# Nanobody variants against a ClbS/DfsB family four-helix bundle protein

## The site

A loop tryptophan, its broad indole ring lying against the nanobody's CDR2, was the most distinctive residue of the site on this bacterial ClbS/DfsB family four-helix bundle protein. All structures and binding effects described here were inferred by computation, and none was measured.

Target sequence: MRTYSDKNELKEEVLKSYKKYIAEFNDIPEKLKDLRIDEVDRTPAENLAYQVGWTTLILKWESDEQSGLEVKTPTETFKWNQLGELYQHFTETYASLTIKELTAQLNDNVDAIGNMIDSMSDEVLFKPHMRNWADSATKNAVWEVYKFIHINTVAPFGTFRTKIRKWKKVALK

Starting nanobody sequence: QLQLVESGGGLVQAGGSMRLSCAASRNVIDYEMGWHRQAPGKQRELVAKINPYAIEYADSVKGRFTISRDNTKNTVYLQMNSLKVEDTAVYYCAARALYDRDPYWGQGTQVTVSS

Folding the sequences together gives this model.
Amino acid sequence: MRTYSDKNELKEEVLKSYKKYIAEFNDIPEKLKDLRIDEVDRTPAENLAYQVGWTTLILKWESDEQSGLEVKTPTETFKWNQLGELYQHFTETYASLTIKELTAQLNDNVDAIGNMIDSMSDEVLFKPHMRNWADSATKNAVWEVYKFIHINTVAPFGTFRTKIRKWKKVALK
Amino acid sequence: QLQLVESGGGLVQAGGSMRLSCAASRNVIDYEMGWHRQAPGKQRELVAKINPYAIEYADSVKGRFTISRDNTKNTVYLQMNSLKVEDTAVYYCAARALYDRDPYWGQGTQVTVSS
Repeated sequence: MRTYSDKNELKEEVLKSYKKYIAEFNDIPEKLKDLRIDEVDRTPAENLAYQVGWTTLILKWESDEQSGLEVKTPTETFKWNQLGELYQHFTETYASLTIKELTAQLNDNVDAIGNMIDSMSDEVLFKPHMRNWADSATKNAVWEVYKFIHINTVAPFGTFRTKIRKWKKVALK
Repeated sequence: QLQLVESGGGLVQAGGSMRLSCAASRNVIDYEMGWHRQAPGKQRELVAKINPYAIEYADSVKGRFTISRDNTKNTVYLQMNSLKVEDTAVYYCAARALYDRDPYWGQGTQVTVSS
């Protein structure tokens, strides 16, 4: 996994990778948001829904724990061995939204993640055992908070950008 | 795009041990890695899988097999102890990004357990 020298570098990479990712949706017509092609595993709407779902969850985990609640990850109802079902739930939850509405929600979530990073110290982000929701999620490893931010932002924004570009190459000839 | 190369297979006597390795061509820290096996005339079945959140084993191998990973080497291991003749199969490495639906597969390595 990529490392970061401090929280400012992490925030910069989150915002930079997001800008590249979200720009790929500017030229996708709304009528094609649910068009499936054979060689890409997600439609444009499914691609965006994945991001909205996970960025919403990581923000909720932090907010709930800071308010004194016991956090169950990934959700109260889905377990970590049910990620396929969780991803389908994301798709269904946002199925009625347009690309514009999904983008607007994701913009808000990424801004909130930037604010969350700003509110945390480097110690909170880069040392182990700083959040109960992080310790309880990874039963076979000890992950710092920044790793959860990275795997739910920088990493998928890069990978899913590649996927949506491949989708556009076929679908938008 | 992602390549998986299995190694460590071969011939072993029942009751013996063997360690399989699977090296990935790039970083797989955010992947679910696993081992599946296919005996002659049977369907491919899950043996073990590992991701950051959980480890799962097939019931037939619990207590005998251990999956582990070294993320600095992009490698997953299967330690197989107390081997039985029925463990004879081609063993395939699988890797699936946690956000993908479909895995990548290796070419497989033969494990033969003799009585």

Residues were numbered sequentially along each chain, without an antibody numbering scheme. The tryptophan was target W80. In the starting design, the binder's CDR2 lay against it and against the target stretch from A137 to W143, while CDR1 touched target M1 and I151. CDR3 reached the helical residues Y50, Y87, T159, F160 and K163 and a charged target loop containing D41 and R42. Each round made one replacement in the template, the best design up to that point, and was judged against it.

## CDR2 at the target's N140 loop

In round 1, A54->S was predicted to improve binding. The binder's alanine had only grazed target N140, whereas the serine formed a hydrogen bond to it through the backbone. A small polar residue may have suited this polar loop by letting the main chain settle against the asparagine. S54 was carried forward.

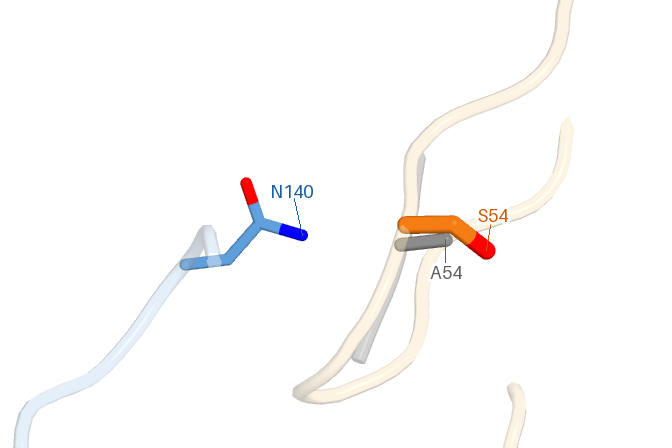
A54->S beside target N140, with the old side chain in gray, the new one in orange and the target in blue. Only one of the repeated predictions is pictured each time, with dashes for its possible hydrogen bonds; a bond that most other predictions lack is treated as absent in the text.

Round 2 tested N51->L, and the modelled interface deteriorated sharply. The backbone of binder N51 had been hydrogen-bonded to target N140, but with leucine the nanobody could not be placed reliably. Asparagine often stabilizes turns, so its loss may have disturbed the loop shape that presented this bond. The template kept N51.

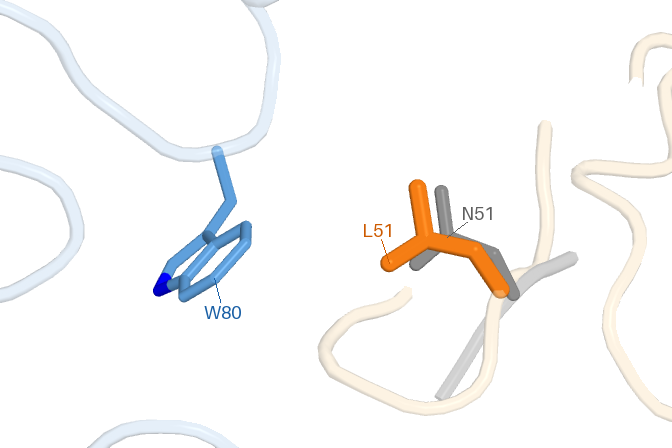
N51->L, shown with target W80.

## Binder tyrosines in CDR3 and CDR2

Y99->V, in round 3, was predicted to impair binding severely. This CDR3 tyrosine had rested against target Y50, T159 and F160, with a hydrogen bond to T159 and another from its backbone to R42. The valine variant gave no dependable model of the complex. A short, branched side chain probably could not span these helical residues, and it offered no polar tip. Y99 stayed.

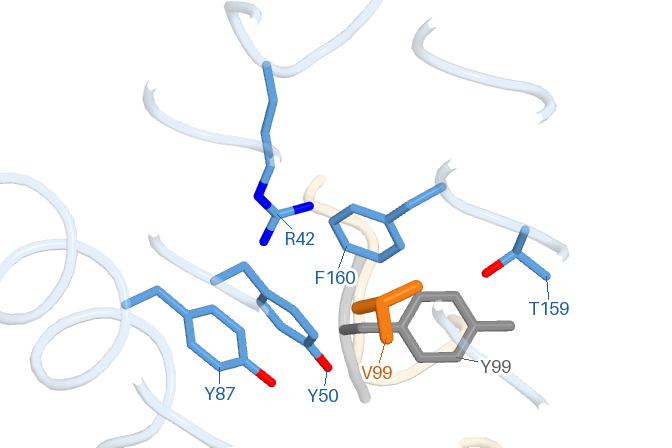
Y99->V among target R42, Y50, Y87, T159 and F160.

A large deterioration of the modelled interface also followed Y53->I in round 4. The CDR2 tyrosine had lain against target W80, A137 and T138, and with isoleucine the binding arrangement became uncertain. A flat ring was plausibly a better partner for the tryptophan than a branched aliphatic group. The replacement was discarded.

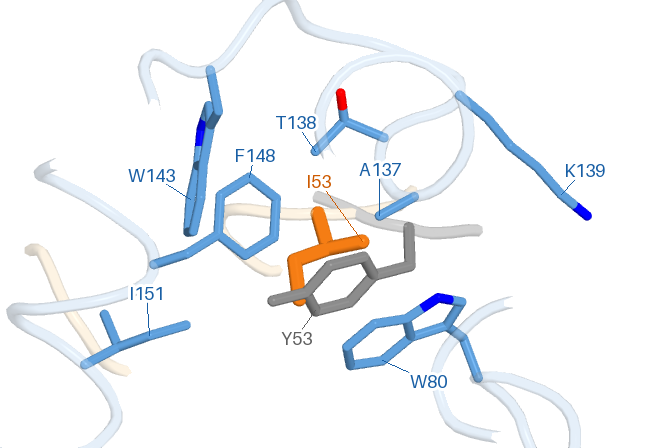
Y53->I with nearby target residues, including W80, A137, T138 and W143.

## CDR3 at the target's D41 and R42

Round 5 introduced R101->H, which was predicted to improve binding greatly. In the template, the binder's arginine had made only marginal contact with target D41. In the starting model it had formed a salt bridge with target E46, but had also sat near the like charges of R36 and R42. Histidine lay against D41 and hydrogen-bonded to both D41 and R42. Its compact, mostly neutral ring can both donate and accept hydrogen bonds, which probably suited this pair of opposite charges.

Other contacts shifted too. Binder Y99 gained packing against target A155 and P156, and binder D30 against M1. Binder L98 lost its contact with target L83 and its backbone bond to Y87, and Y99 lost its backbone bond to R42. H101 joined S54 in the template.

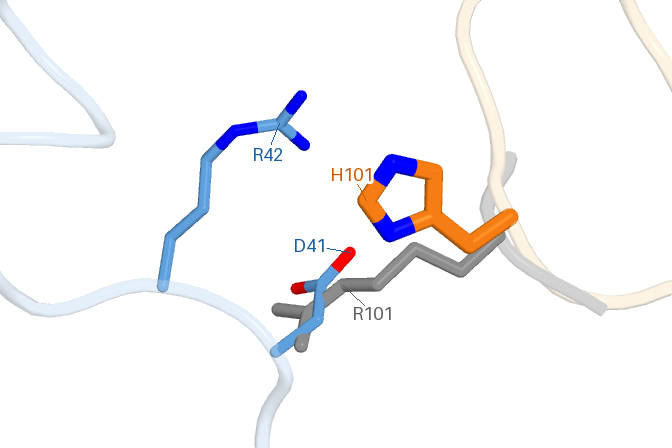
R101->H at target D41 and R42, with the old binder laid onto the new pose.

## The base of CDR2 and the CDR1 edge

With I50->N in round 6, the modelled interface deteriorated markedly. Binder I50 had merely brushed target N140, and asparagine held no consistent contact with the target. Over in CDR3, D100 lost its packing against target T159. These small changes hardly explained so large an effect, although the isoleucine may have supported the loops through hydrophobic packing within the nanobody. I50 was retained.

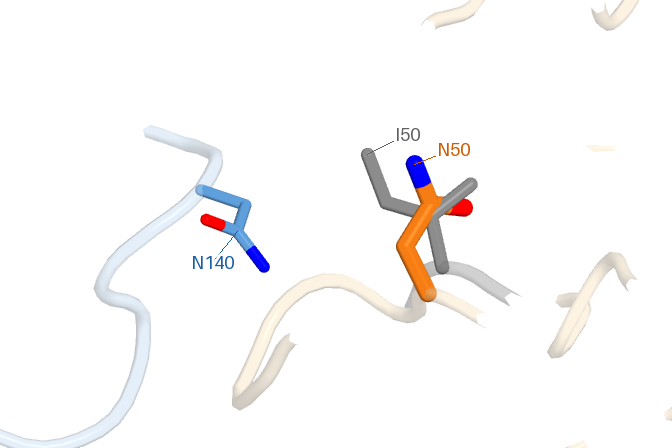
I50->N near target N140.

Predicted binding was essentially unchanged by I29->V in round 7. The CDR1 isoleucine had touched target M1 and K147. Valine kept the K147 contact and met W143 in place of M1, apparently an even exchange between similar hydrophobic side chains. The template continued with I29.

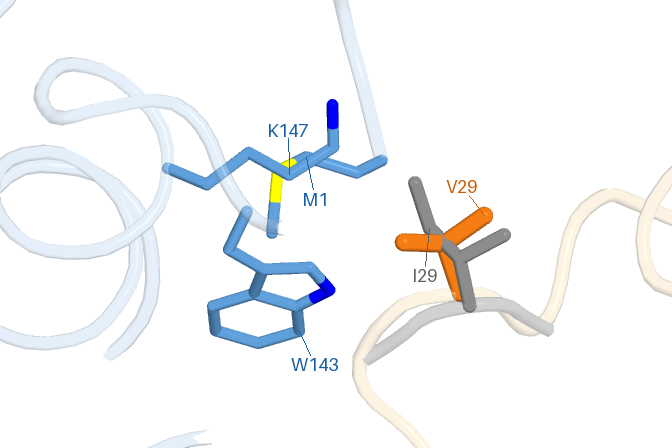
I29->V with target M1, W143 and K147.

## The target's P156 helix and W143 loop

In round 8, Y99->L was predicted to impair binding strongly. The binder's tyrosine now lay along target A155, P156 and T159. Leucine kept A155 and P156 but traded T159 for I151. Binder N27 and I29 also lost their contacts with target M1, and D100 lost its contact with T159. Hydrophobic packing alone therefore seemed insufficient at position 99, and the tyrosine remained.

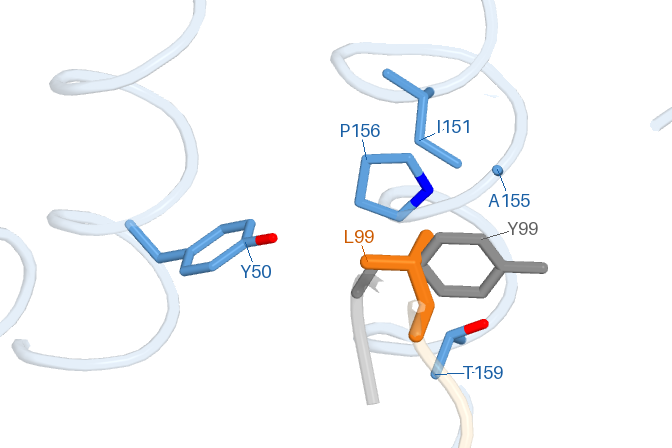
Y99->L beside target Y50, I151, A155, P156 and T159.

The modelled interface deteriorated severely with P52->L in round 9. Binder P52 had nestled against target T138 and W143, its backbone hydrogen-bonded to the backbones of K139 and N140. No trustworthy placement emerged for the leucine variant. Main-chain pairing depends on precise geometry, which the compact, rigid proline may have supplied. Leucine was not adopted.

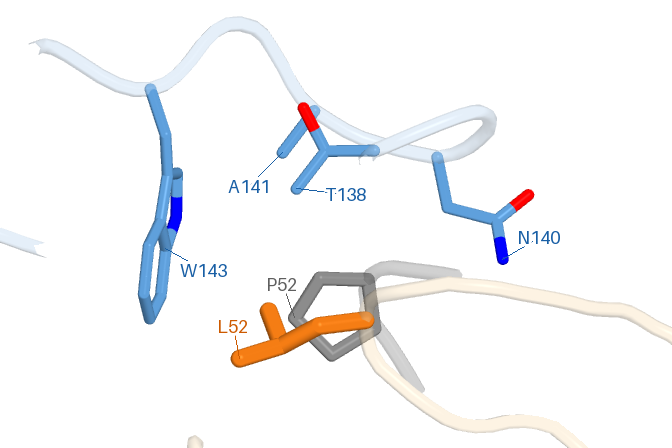
P52->L with target T138, N140, A141 and W143.

Round 10 made the CDR3 replacement D100->T, for a large predicted impairment of binding. The aspartate had formed a salt bridge with target K163 and leaned on T159. Threonine made no lasting contact, and the nanobody adopted a different pose. The charge pair had probably helped to fix CDR3 against this helix, something a neutral side chain would do less well. D100 was kept.

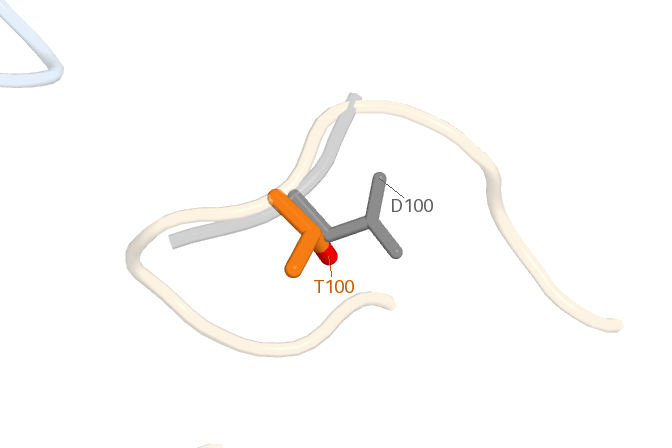
D100->T, with the old binder laid onto the new pose and no target residue close enough to be drawn.

## CDR2 beside the target's W80

Y53->L, tested in round 11, made the modelled interface deteriorate greatly. The binder's tyrosine had contacted target W80 and T138, and leucine kept both while adding A137. Nearby, binder I50 gained contact with target N140, but P52 lost T138 and S54 lost its backbone bond to N140. Together with the isoleucine result, this suggested that ring shape mattered more than simply reaching the same neighbors. The template was unchanged.

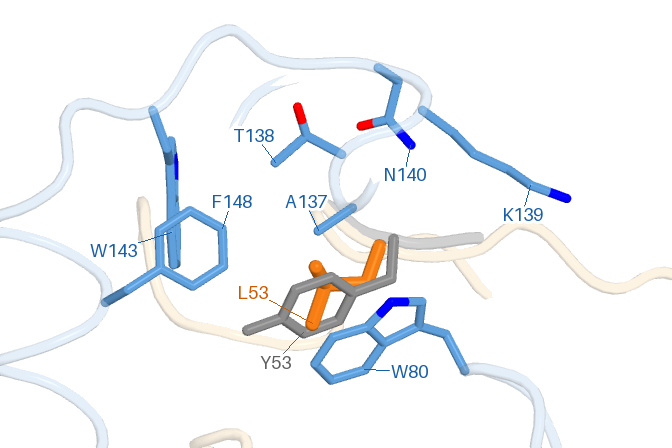
Y53->L among target residues including W80, A137, T138 and N140.

In round 12, Y53->F improved the modelled interface. Phenylalanine preserved the contacts with target W80 and T138 and added A137, W143 and F148, although binder P52 lost its contact with T138. Without the hydroxyl, the ring could presumably sit more snugly among these aromatic residues and avoid the cost of burying a polar group. F53 entered the template alongside S54 and H101.

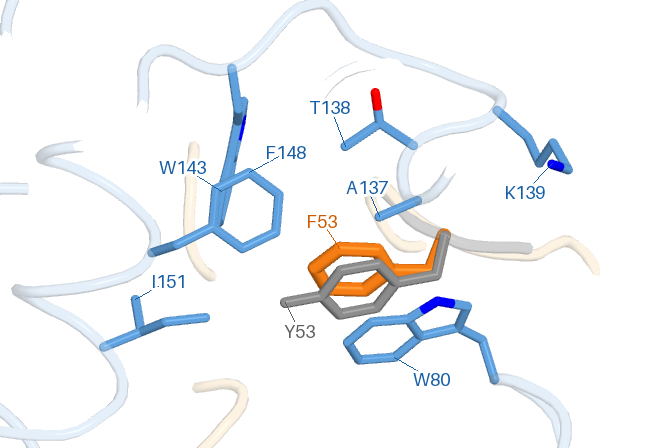
Y53->F among target residues including W80, A137, T138, W143 and F148.

## Binder Y99 and P52 on the helix and loop

Round 13 applied Y99->F, which was predicted to impair binding heavily. Phenylalanine retained the tyrosine's contacts with target A155, P156 and T159 and added Y50 and F160, so the packing did not explain the result. The missing hydroxyl suggested a polar role. Binder Y99 had hydrogen-bonded to T159 in the starting model, although that bond was not evident in this template. Tyrosine was retained.

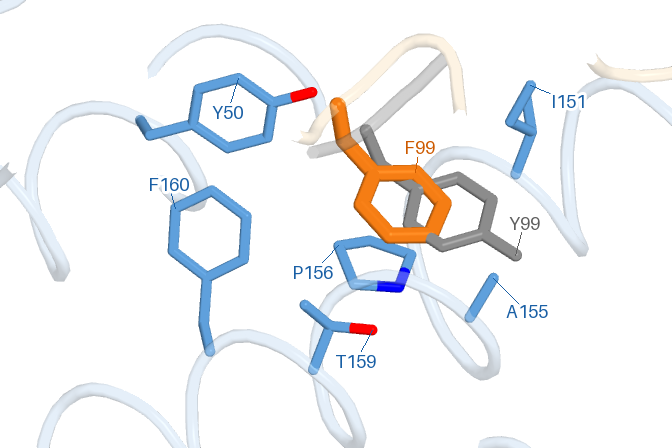
Y99->F with target Y50, I151, A155, P156, T159 and F160.

After P52->N in round 14, the modelled interface deteriorated steeply. Asparagine reproduced the proline's backbone pairing with target K139 and N140 and its contact with W143. Elsewhere, binder D30 lost target W143, binder L98 and Y99 regained their backbone bonds to Y87 and R42, and Y99 touched Y50. These contacts offered no clear cause. Since leucine had also fared poorly, loss of proline's rigidity was a reasonable inference. P52 stayed in place.

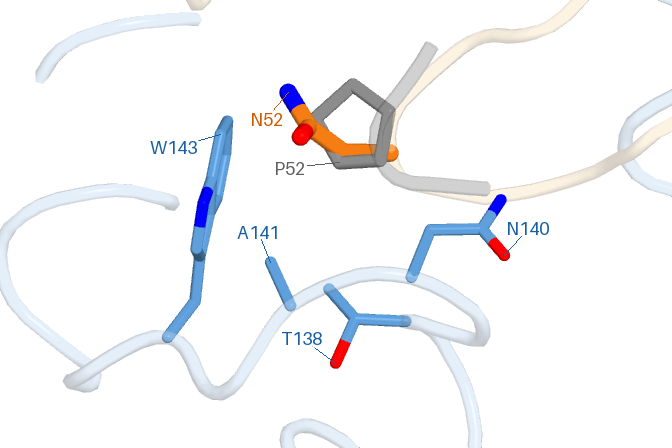
P52->N beside target T138, N140, A141 and W143.

Y99->E was predicted to impair binding in round 15, though less drastically than the other replacements at this position. Glutamate gave up target A155, P156 and T159 for Y50 and F160, with a backbone bond to R42. Binder L98 recovered its contacts with target L83 and Y87, but H101 lost its hold on D41 and R42. A polar end may have been partly acceptable here, yet it did not stand in for a ring and hydroxyl together. The template kept Y99.

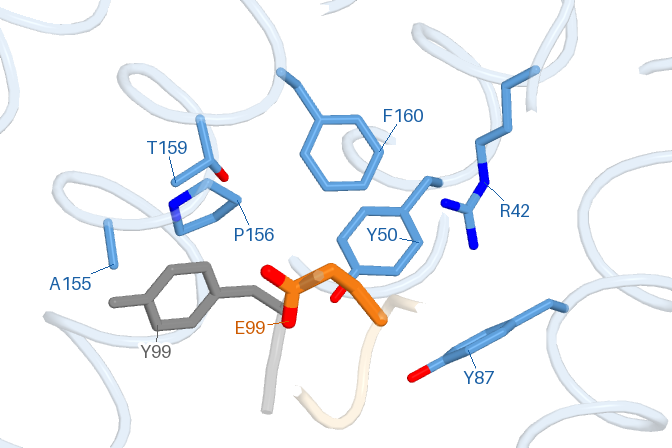
Y99->E among target residues including R42, Y50, P156, T159 and F160.

## The CDR2 flank over the target's N140

Round 16, I55->L, left the modelled interface about as favorable as before. The binder's isoleucine had rested on target N140, whereas leucine only skimmed it. Close packing at this position thus appeared to contribute little. I55 remained in the template.

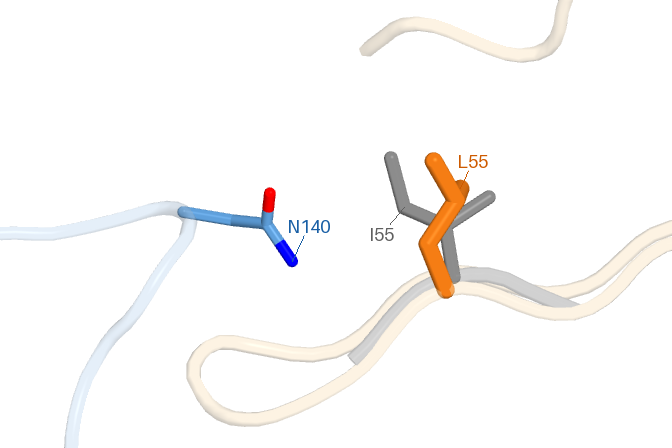
I55->L next to target N140.

In round 17, S54->P was predicted to impair binding severely. In this template, the binder's serine made only glancing contact with target W80, N81 and N140, yet the proline variant could not be positioned with confidence. Proline removes the backbone NH and restricts main-chain angles, so it may have distorted a turn that accommodated both alanine and serine. S54 was kept.

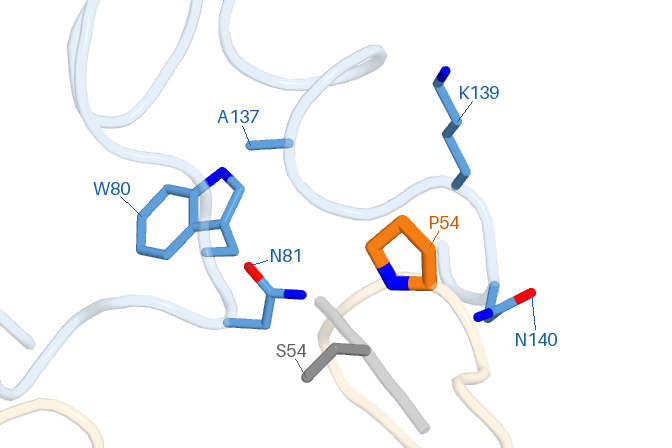
S54->P with target W80, N81, A137, K139 and N140.

## The whole interface

The best design was the template established in round 12. It carried Y53->F/A54->S/R101->H and was predicted to bind far better than the starting nanobody, with a confidently modelled interface.

Final nanobody sequence: QLQLVESGGGLVQAGGSMRLSCAASRNVIDYEMGWHRQAPGKQRELVAKINPFSIEYADSVKGRFTISRDNTKNTVYLQMNSLKVEDTAVYYCAARALYDHDPYWGQGTQVTVSS

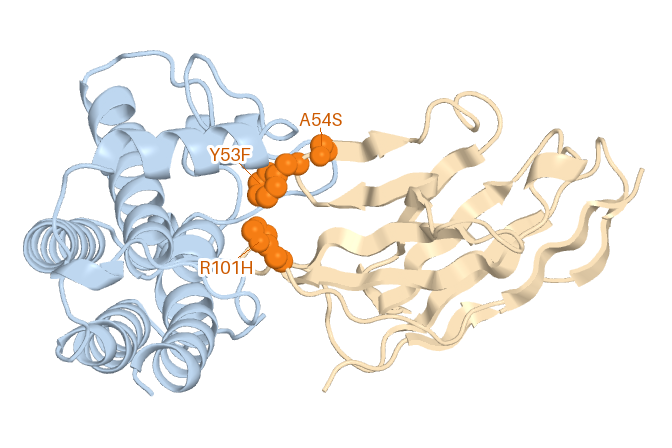
The whole final complex, with the target in pale blue, the binder in pale orange and the side chains that differ from the start as orange spheres.

The predictions favored a binder anchored by both CDR2 and CDR3. In CDR2, they preferred phenylalanine at position 53 against target W80, W143 and F148, with tyrosine second and aliphatic side chains far behind. Around it they favored I50, N51, P52 and a small serine at 54, which probably shaped the backbone for hydrogen bonding to target K139 and N140.

In CDR3, the predictions favored tyrosine at 99, with both its ring and its hydroxyl, against target A155, P156 and T159. They also favored aspartate at 100 opposite target K163, which binder D102 engaged as well, and histidine over arginine at 101 beside target D41 and R42. Binder positions 29 and 55 tolerated the conservative hydrophobic replacements tried. The changes to avoid, according to the models, were removing the ring at 53, the tyrosine at 99 or the charge at 100, disturbing positions 50 to 52, and placing proline at 54.